User: The target is a Fido domain-containing protein from Caulobacterales, possibly just one domain of it, and the binder is a 67-residue minibinder.

Target sequence: MSWRDSRRSLPSSASEPRWFTVDDLIATNLAVVAATQEPYALRDPQLLESASAVPANSWHYGGERDIVALAAVLLFAVARNHPFLQGNKRTGFAAAINFLALNGWAVTASFDAVHFAELIVDVLEGAAEPEAFAAALRPYVESVTAD

Starting binder: MTKKQRKFLKKLLKELGIEEKKWDGFIDFLFKKFGVFPAYFDDDGDDDDVKVKFSEKELEILKKFLE

Computed backbone of the complex, before any changes:
């Protein structure tokens, strides 16, 4: 038990995050496709369930403690698994941003839309790693701590 | 959203070949989720410090992402 107790000495950012659920991802995709008049369908419920579990598994079994890296993991799990009929990339990105906010982190990014879009596409096409996206985003992530 | 920011996003979506009936939804996504995308165009714009012009390659990347 002593090794598990050493986790309590980590900074507050080492607390287990609140995870995006299957229902959160469905709500995100519904909002995304409704806004653009695209049809909603859950193409593969098991791929959605799998995608929703990846960030928590990375935290529990992979030892990942960087909240921005976990947001990237969520984005690419959704976009790569392609569980919805439409809007999987937009849903993954929106979910990543909302996951950070749920855990007390705001994205205050400046004008970088093309750069982030390129990184996302590159990772999905195998030309870059998810860690490159996390590294590019990290400078724009700030704690929403009062005071 | 300012009138200038909305005009800019409409021009971008037109260049991307997105159907006009879908523009409001994509504008909402780009403004709310990319959040800071149009922040450089001040509605009092007497400045020309920020020129947002996308190359053909950049437009293709944005199109792939928004699909």
């Amino acid at each position: 038990m002593s090794w598990r107790d050493s986790r309590r000495s980590l900074p507050s950012s080492a607390s287990e995050p609140r995870w995006f659920t299957v229902d959160d991802l469905i709500a995100t995709n519904l909002a995304v496709v409704a806004a653009t008049q695209e049809p909603y369908a859950l193409r593969d419920p098991q791929l959605l369930e799998s995608a929703s579990a990846v960030p928590a598994n990375s935290w529990h079994y992979g030892g990942e403690r960087d909240i921005v890296a976990l947001a990237a993991v969520l984005l690419f799990a959704v976009a790569r698994n392609h569980p919805f009929l439409q809007g999987n990339k937009r849903t993954g990105f929106a979910a990543a941003i909302n996951f950070l906010a749920l855990n007390g982190w705001a994205v205050t990014a400046s004008f970088d839309a093309v750069h982030f879009a390129e990184l996302i596409v590159d990772v999905l096409e195998g030309a870059a790693e998810p860690e490159a996206f996390a590294a590019a985003l990290r400078p724009y992530v700030e704690s929403v701590t009062a005071d | 959203m300012t009138k200038k920011q909305r005009k800019f996003l409409k021009k971008l979506l037109k260049e991307l070949g997105i159907e006009e009936k879908k523009w409001d939804g994509f504008i909402d996504f780009l403004f709310k989720k990319f959040g800071v995308f149009p922040a450089y165009f001040d509605d009092d714009g007497d400045d020309d410090d920020v020129k947002v012009k996308f190359s053909e390659k950049e437009l293709e990347i944005l199109k792939k992402f928004l699909e």

What is the site like?

Advisor: The target offers a hydrophobic patch, including Phe93, Ala113, Val114 and Ala117, bordered by polar and charged residues such as Thr36, Lys89 and Arg90. The binder covers it mainly with its second and third helices. All structures and effects on binding here are computational predictions, not measurements.

User: Call the best design so far the template. Would changing its lysine 22 to serine and phenylalanine 26 to leucine make a stronger or a weaker candidate?

Advisor: Far weaker, the prediction suggests. In the template, both residues rest against the target's Thr36, and Phe26 also reaches its Arg90. With both shortened, the binder cannot be placed reliably, and this mutant alone cannot tell us which substitution is responsible.

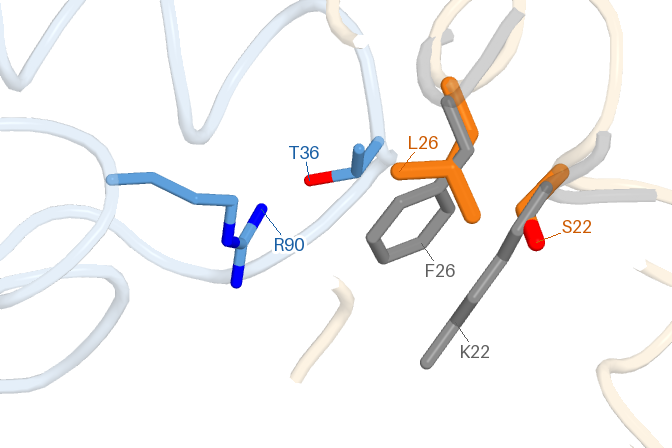
Lysine 22 to serine and phenylalanine 26 to leucine, overlaid on the template's pose, with old side chains gray, new ones orange and target Thr36 and Arg90 blue. Here and below, any dashes link polar atoms that lie close in one sampled model; the text follows the consensus of the predictions, so the two can differ.

User: Answer with up, down, or flat: how does phenylalanine 54 to leucine affect binding?

Advisor: Up, as predicted binding goes. This binder loop position touches the target's Val114 with either side chain, but the binder's Tyr40 now also settles against target Asp112 and Val114. The smaller leucine may leave it room while staying hydrophobic. This mutant becomes the template.

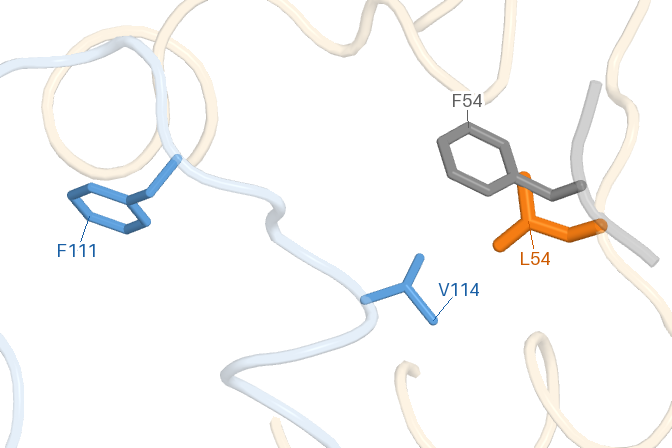
Phenylalanine 54 to leucine, with target Phe111 and Val114.

User: Up, down, or flat: binding after phenylalanine 26 to asparagine and lysine 33 to phenylalanine?

Advisor: Down, in the model. Phe33 keeps the lysine's contacts with target Phe93 and Ala94 and adds Ile97, but Asn26 only grazes target Thr36 and Arg90. Binder Gly25 gains a backbone hydrogen bond to target Ala35, while binder Tyr40 stops packing against target Asp112. The lost packing may outweigh the gains.

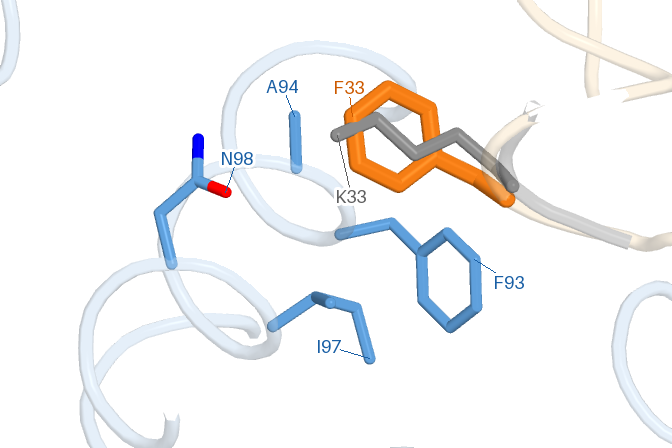
Lysine 33 to phenylalanine, with target Phe93, Ala94 and Ile97.

User: Would phenylalanine 26 to glutamine, glycine 35 to threonine, tyrosine 40 to isoleucine and isoleucine 61 to histidine make the binder better?

Advisor: Probably not; it is predicted to be far worse, with no dependable placement. Gly35 hardly meets the target, but the other substitutions replace the ring against target Thr36 and Arg90, the tyrosine hydrogen-bonded to target Asp112, and the isoleucine against target Ala117 and Glu118. Any of them could contribute.

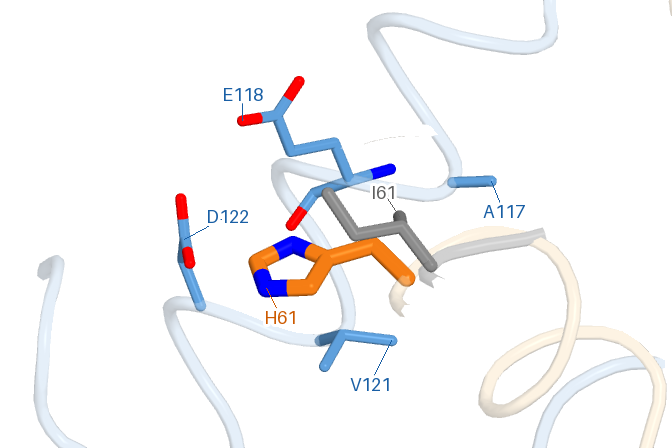
Isoleucine 61 to histidine, with target Ala117, Glu118 and Val121.

User: Would phenylalanine 34 to arginine with phenylalanine 65 to leucine give a stronger or a weaker candidate?

Advisor: Much weaker, by the prediction. The template's Phe34 lies against target Phe93, Phe111 and Ala113, and its Phe65 against target Lys89, Phe93, Ala117 and Ile120. The mutant finds no convincing position, plausibly because it brings a charge into the hydrophobic patch while also shrinking a side chain there.

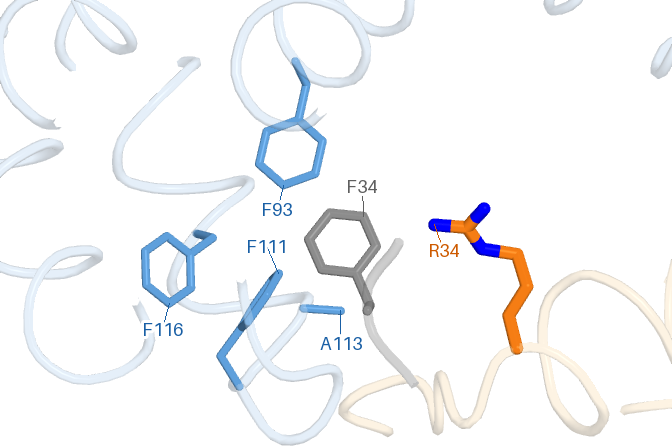
Phenylalanine 34 to arginine, overlaid on the template's pose, with target Phe93, Phe111 and Ala113.

User: Does leucine 62 to alanine send binding up, send it down, or leave it flat?

Advisor: Sharply down, as computed. Leu62, on the binder's third helix, contacts the target's Val114, and with alanine the docking becomes uncertain. A methyl group is probably too small to fill that space or to support the helix against the rest of the binder.

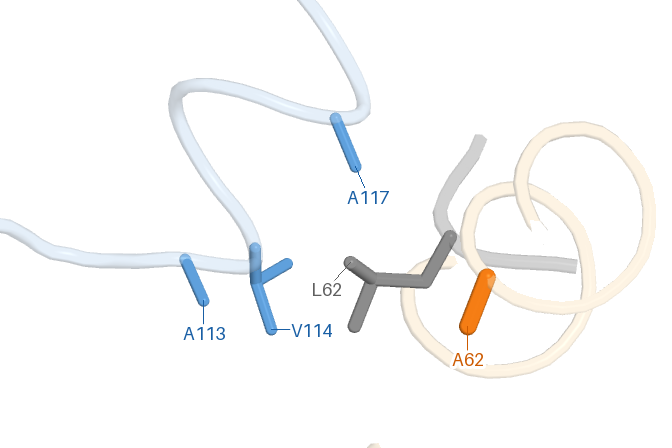
Leucine 62 to alanine, with target Ala113, Val114 and Ala117.

User: Up, down, or flat after tyrosine 40 to leucine and glutamate 67 to asparagine?

Advisor: Predicted binding goes down. Leu40 still touches target Val114 but lacks the tyrosine's hydrogen bond and packing with target Asp112. At the binder's tip, Glu67's backbone hydrogen bond to target Arg90 gives way to glancing contacts. Either loss could explain the drop.

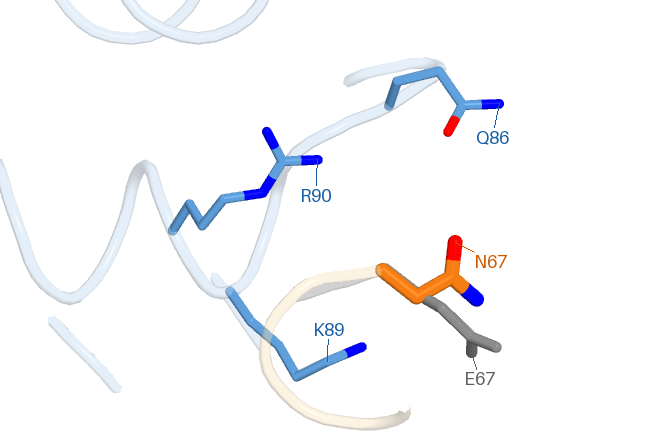
Glutamate 67 to asparagine, with target Gln86, Lys89 and Arg90.

User: Would lysine 33 to phenylalanine alone make the binder better?

Advisor: Probably, yes; the prediction improves. The ring keeps contact with target Phe93 and Ala94 and extends to Ile97, a nonpolar surface that should suit it better than a charged lysine. This mutant becomes the template, and it points to Asn26 as the liability in the earlier pairing.

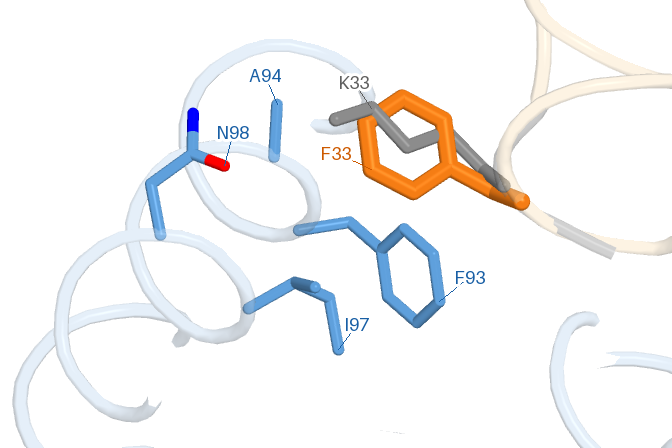
Lysine 33 to phenylalanine, with target Phe93, Ala94, Ile97 and Asn98.

User: Is the aspartate 42 to serine mutant a stronger or a weaker candidate?

Advisor: Neither; it is modelled as about equivalent. Neither side chain at this binder loop position makes lasting contact with the target, which may be why the charge matters little. The template keeps Asp42.

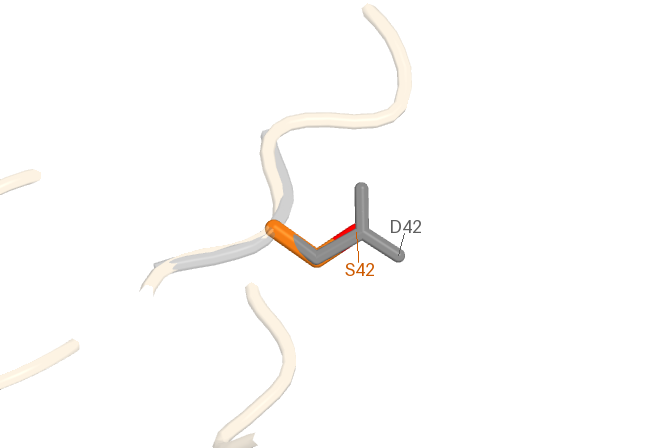
Aspartate 42 to serine, with no target residue near enough to draw.

User: Answer with up, down, or flat: what about phenylalanine 37 to methionine, alanine 39 to glutamine, serine 55 to threonine and lysine 64 to tyrosine?

Advisor: Up, in the prediction. Tyr64 gives up the lysine's salt bridge with target Glu125, keeps its contact with target Val121 and backbone hydrogen bond to target Lys89, and now also leans on that lysine. Met37 meets target Ala113 as the phenylalanine does, Gln39 skims target Asp112, and Thr55 has no stable contact. Tyrosine's extra packing may help, but no substitution is isolated. All four enter the template.

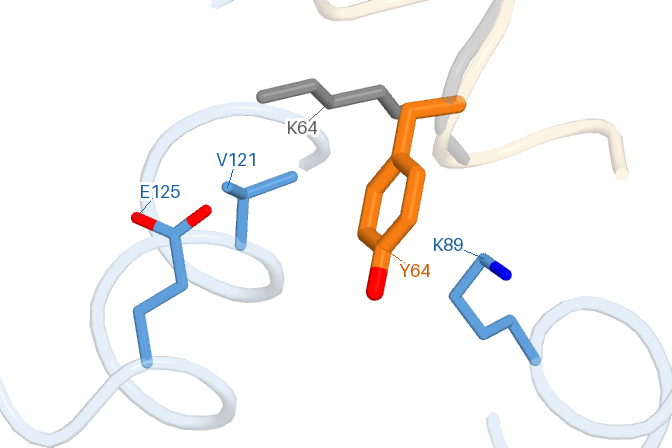
Lysine 64 to tyrosine, with target Lys89, Val121 and Glu125.

User: Up, down, or flat: phenylalanine 26 to proline, phenylalanine 33 to histidine, glutamine 39 to methionine and isoleucine 61 to serine?

Advisor: Far down, by computation. Pro26 loses target Arg90 and may distort the second helix. His33 leaves target Phe93, Ala94 and Ile97, Ser61 trades target Ala117 for Val121, and Met39 stays marginal. Binder Lys57 gains salt bridges with target Glu118 and Asp122, which apparently cannot make up for the lost packing.

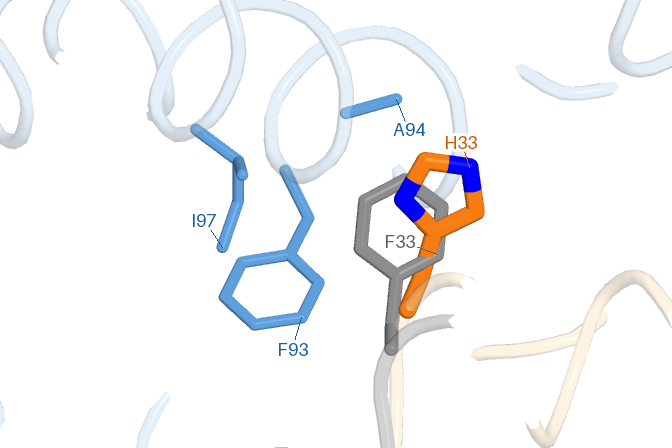
Phenylalanine 33 to histidine, with target Phe93, Ala94 and Ile97.

User: Would proline 38 to tyrosine improve the binder?

Advisor: Probably not; it looks worse in the model. Neither residue holds a contact with the target, though binder Leu66 stops packing against target Arg90. The contacts do not clearly explain this result; proline may help shape the loop.

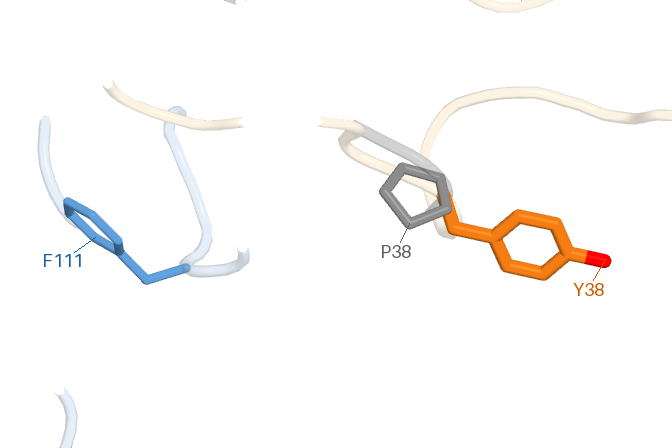
Proline 38 to tyrosine, with target Phe111.

User: Stronger or weaker with lysine 22 to aspartate and phenylalanine 33 to valine?

Advisor: It is expected to be far weaker, and no trustworthy bound arrangement emerges. Valine probably cannot span target Phe93, Ala94 and Ile97 as the ring does. Aspartate shortens the side chain that meets target Thr36 and reverses its charge. Their effects cannot be separated here.

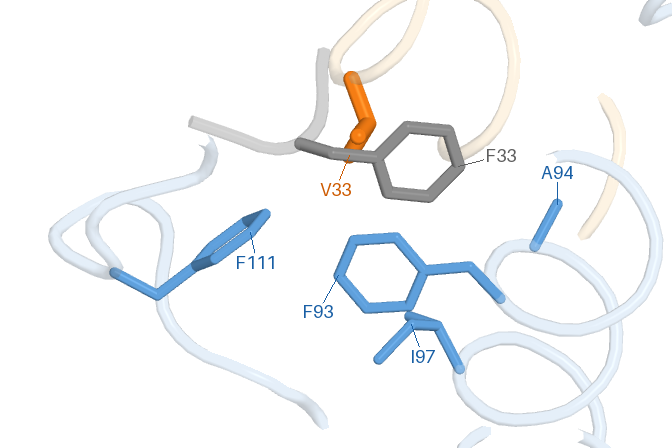
Phenylalanine 33 to valine, with target Phe93, Ala94 and Ile97.

User: How does leucine 66 to phenylalanine affect binding: up, down, or flat?

Advisor: Down, as modelled. Both residues lie against target Arg90 and make a backbone hydrogen bond to it, and the mutant even gains contact between binder Leu62 and target Val114. The contacts leave this drop unexplained.

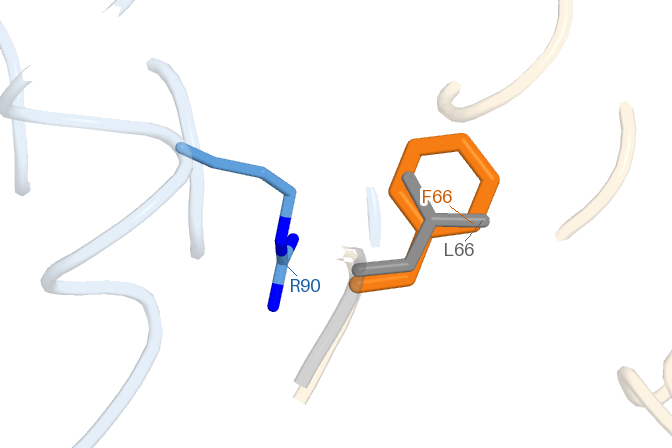
Leucine 66 to phenylalanine, with target Arg90.

User: Up, down, or flat: binding after phenylalanine 26 to leucine and aspartate 42 to serine?

Advisor: Up, the prediction says. Leu26 keeps the contacts with target Thr36 and Arg90, and Ser42 stays off the interface. Binder Lys22 gains a salt bridge with target Glu38 and binder Lys21 settles against target Gln37, although binder Leu66 loses its packing with Arg90.

Since Ser42 alone is neutral in an earlier template, leucine is the likelier cause, perhaps by letting the helix sit closer. That also casts suspicion on Ser22 in the first mutant, though the background differs. Both Leu26 and Ser42 join the template.

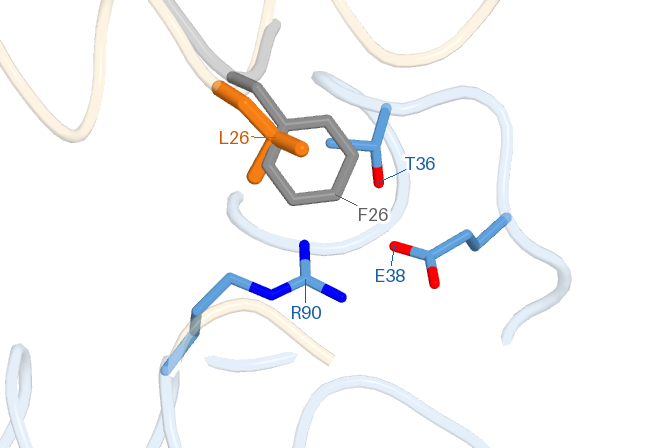
Phenylalanine 26 to leucine, with target Thr36, Glu38 and Arg90.

User: Would lysine 21 to isoleucine, glutamate 58 to asparagine, isoleucine 61 to methionine and glutamate 67 to asparagine make the binder better?

Advisor: Probably not; it is computed to be much worse, with its position unresolved. In the template, Lys21 and Glu67 make backbone hydrogen bonds to target Gln37 and Arg90, while Glu58 and Ile61 cover target Val114 and Ala117. Removing Glu58 might ease repulsion from target Glu118, but disturbing so many contacts seems to cost more.

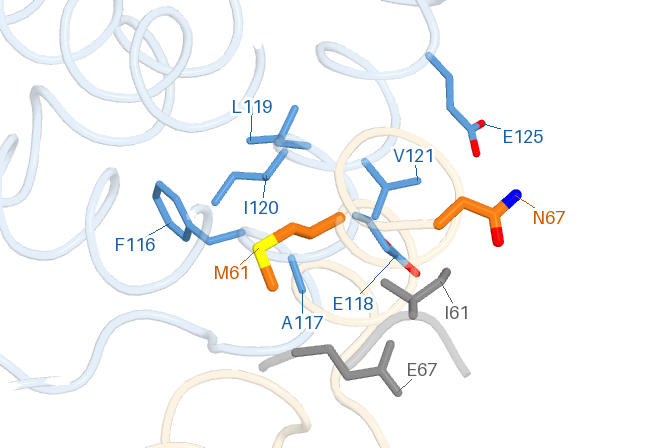
Isoleucine 61 to methionine and glutamate 67 to asparagine, overlaid on the template's pose, with target residues including Ala117, Glu118 and Val121.

User: Which design comes out best overall?

Advisor: The current template, predicted to bind far better than the start. It carries Leu26, Phe33, Met37, Gln39, Ser42, Leu54, Thr55 and Tyr64.

Final binder: MTKKQRKFLKKLLKELGIEEKKWDGLIDFLFKFFGVMPQYFSDDGDDDDVKVKLTEKELEILKYFLE

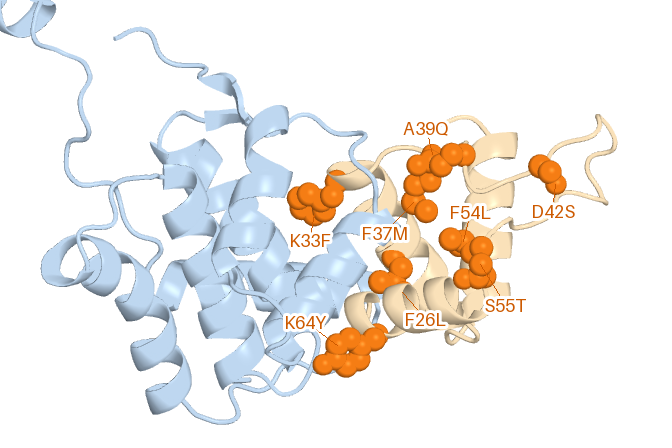
The final complex, with the target pale blue, the binder pale orange and side chains that differ from the start as orange spheres.

User: What does this target want from a binder?

Advisor: The predictions favor aromatic rings at binder positions 33, 34 and 65 around the target's Phe93, with the clearest evidence for Phe33. Near target Val114 and Ala117 they favor the binder's aliphatic Leu54, Ile61 and Leu62, plus Tyr40, which can both pack and hydrogen-bond with target Asp112.

At the rim, they favor binder Leu26 against target Thr36 and Arg90, and binder Lys22 paired with target Glu38. The binder's Tyr64, Leu66 and Glu67 hold target Lys89 and Arg90 through backbone hydrogen bonds.

They disfavor alanine at binder position 62, tyrosine at 38 and phenylalanine at 66. Polar or charged replacements at 26, 33, 34 and 61 also look best avoided, though that evidence comes mostly from mutants with several substitutions.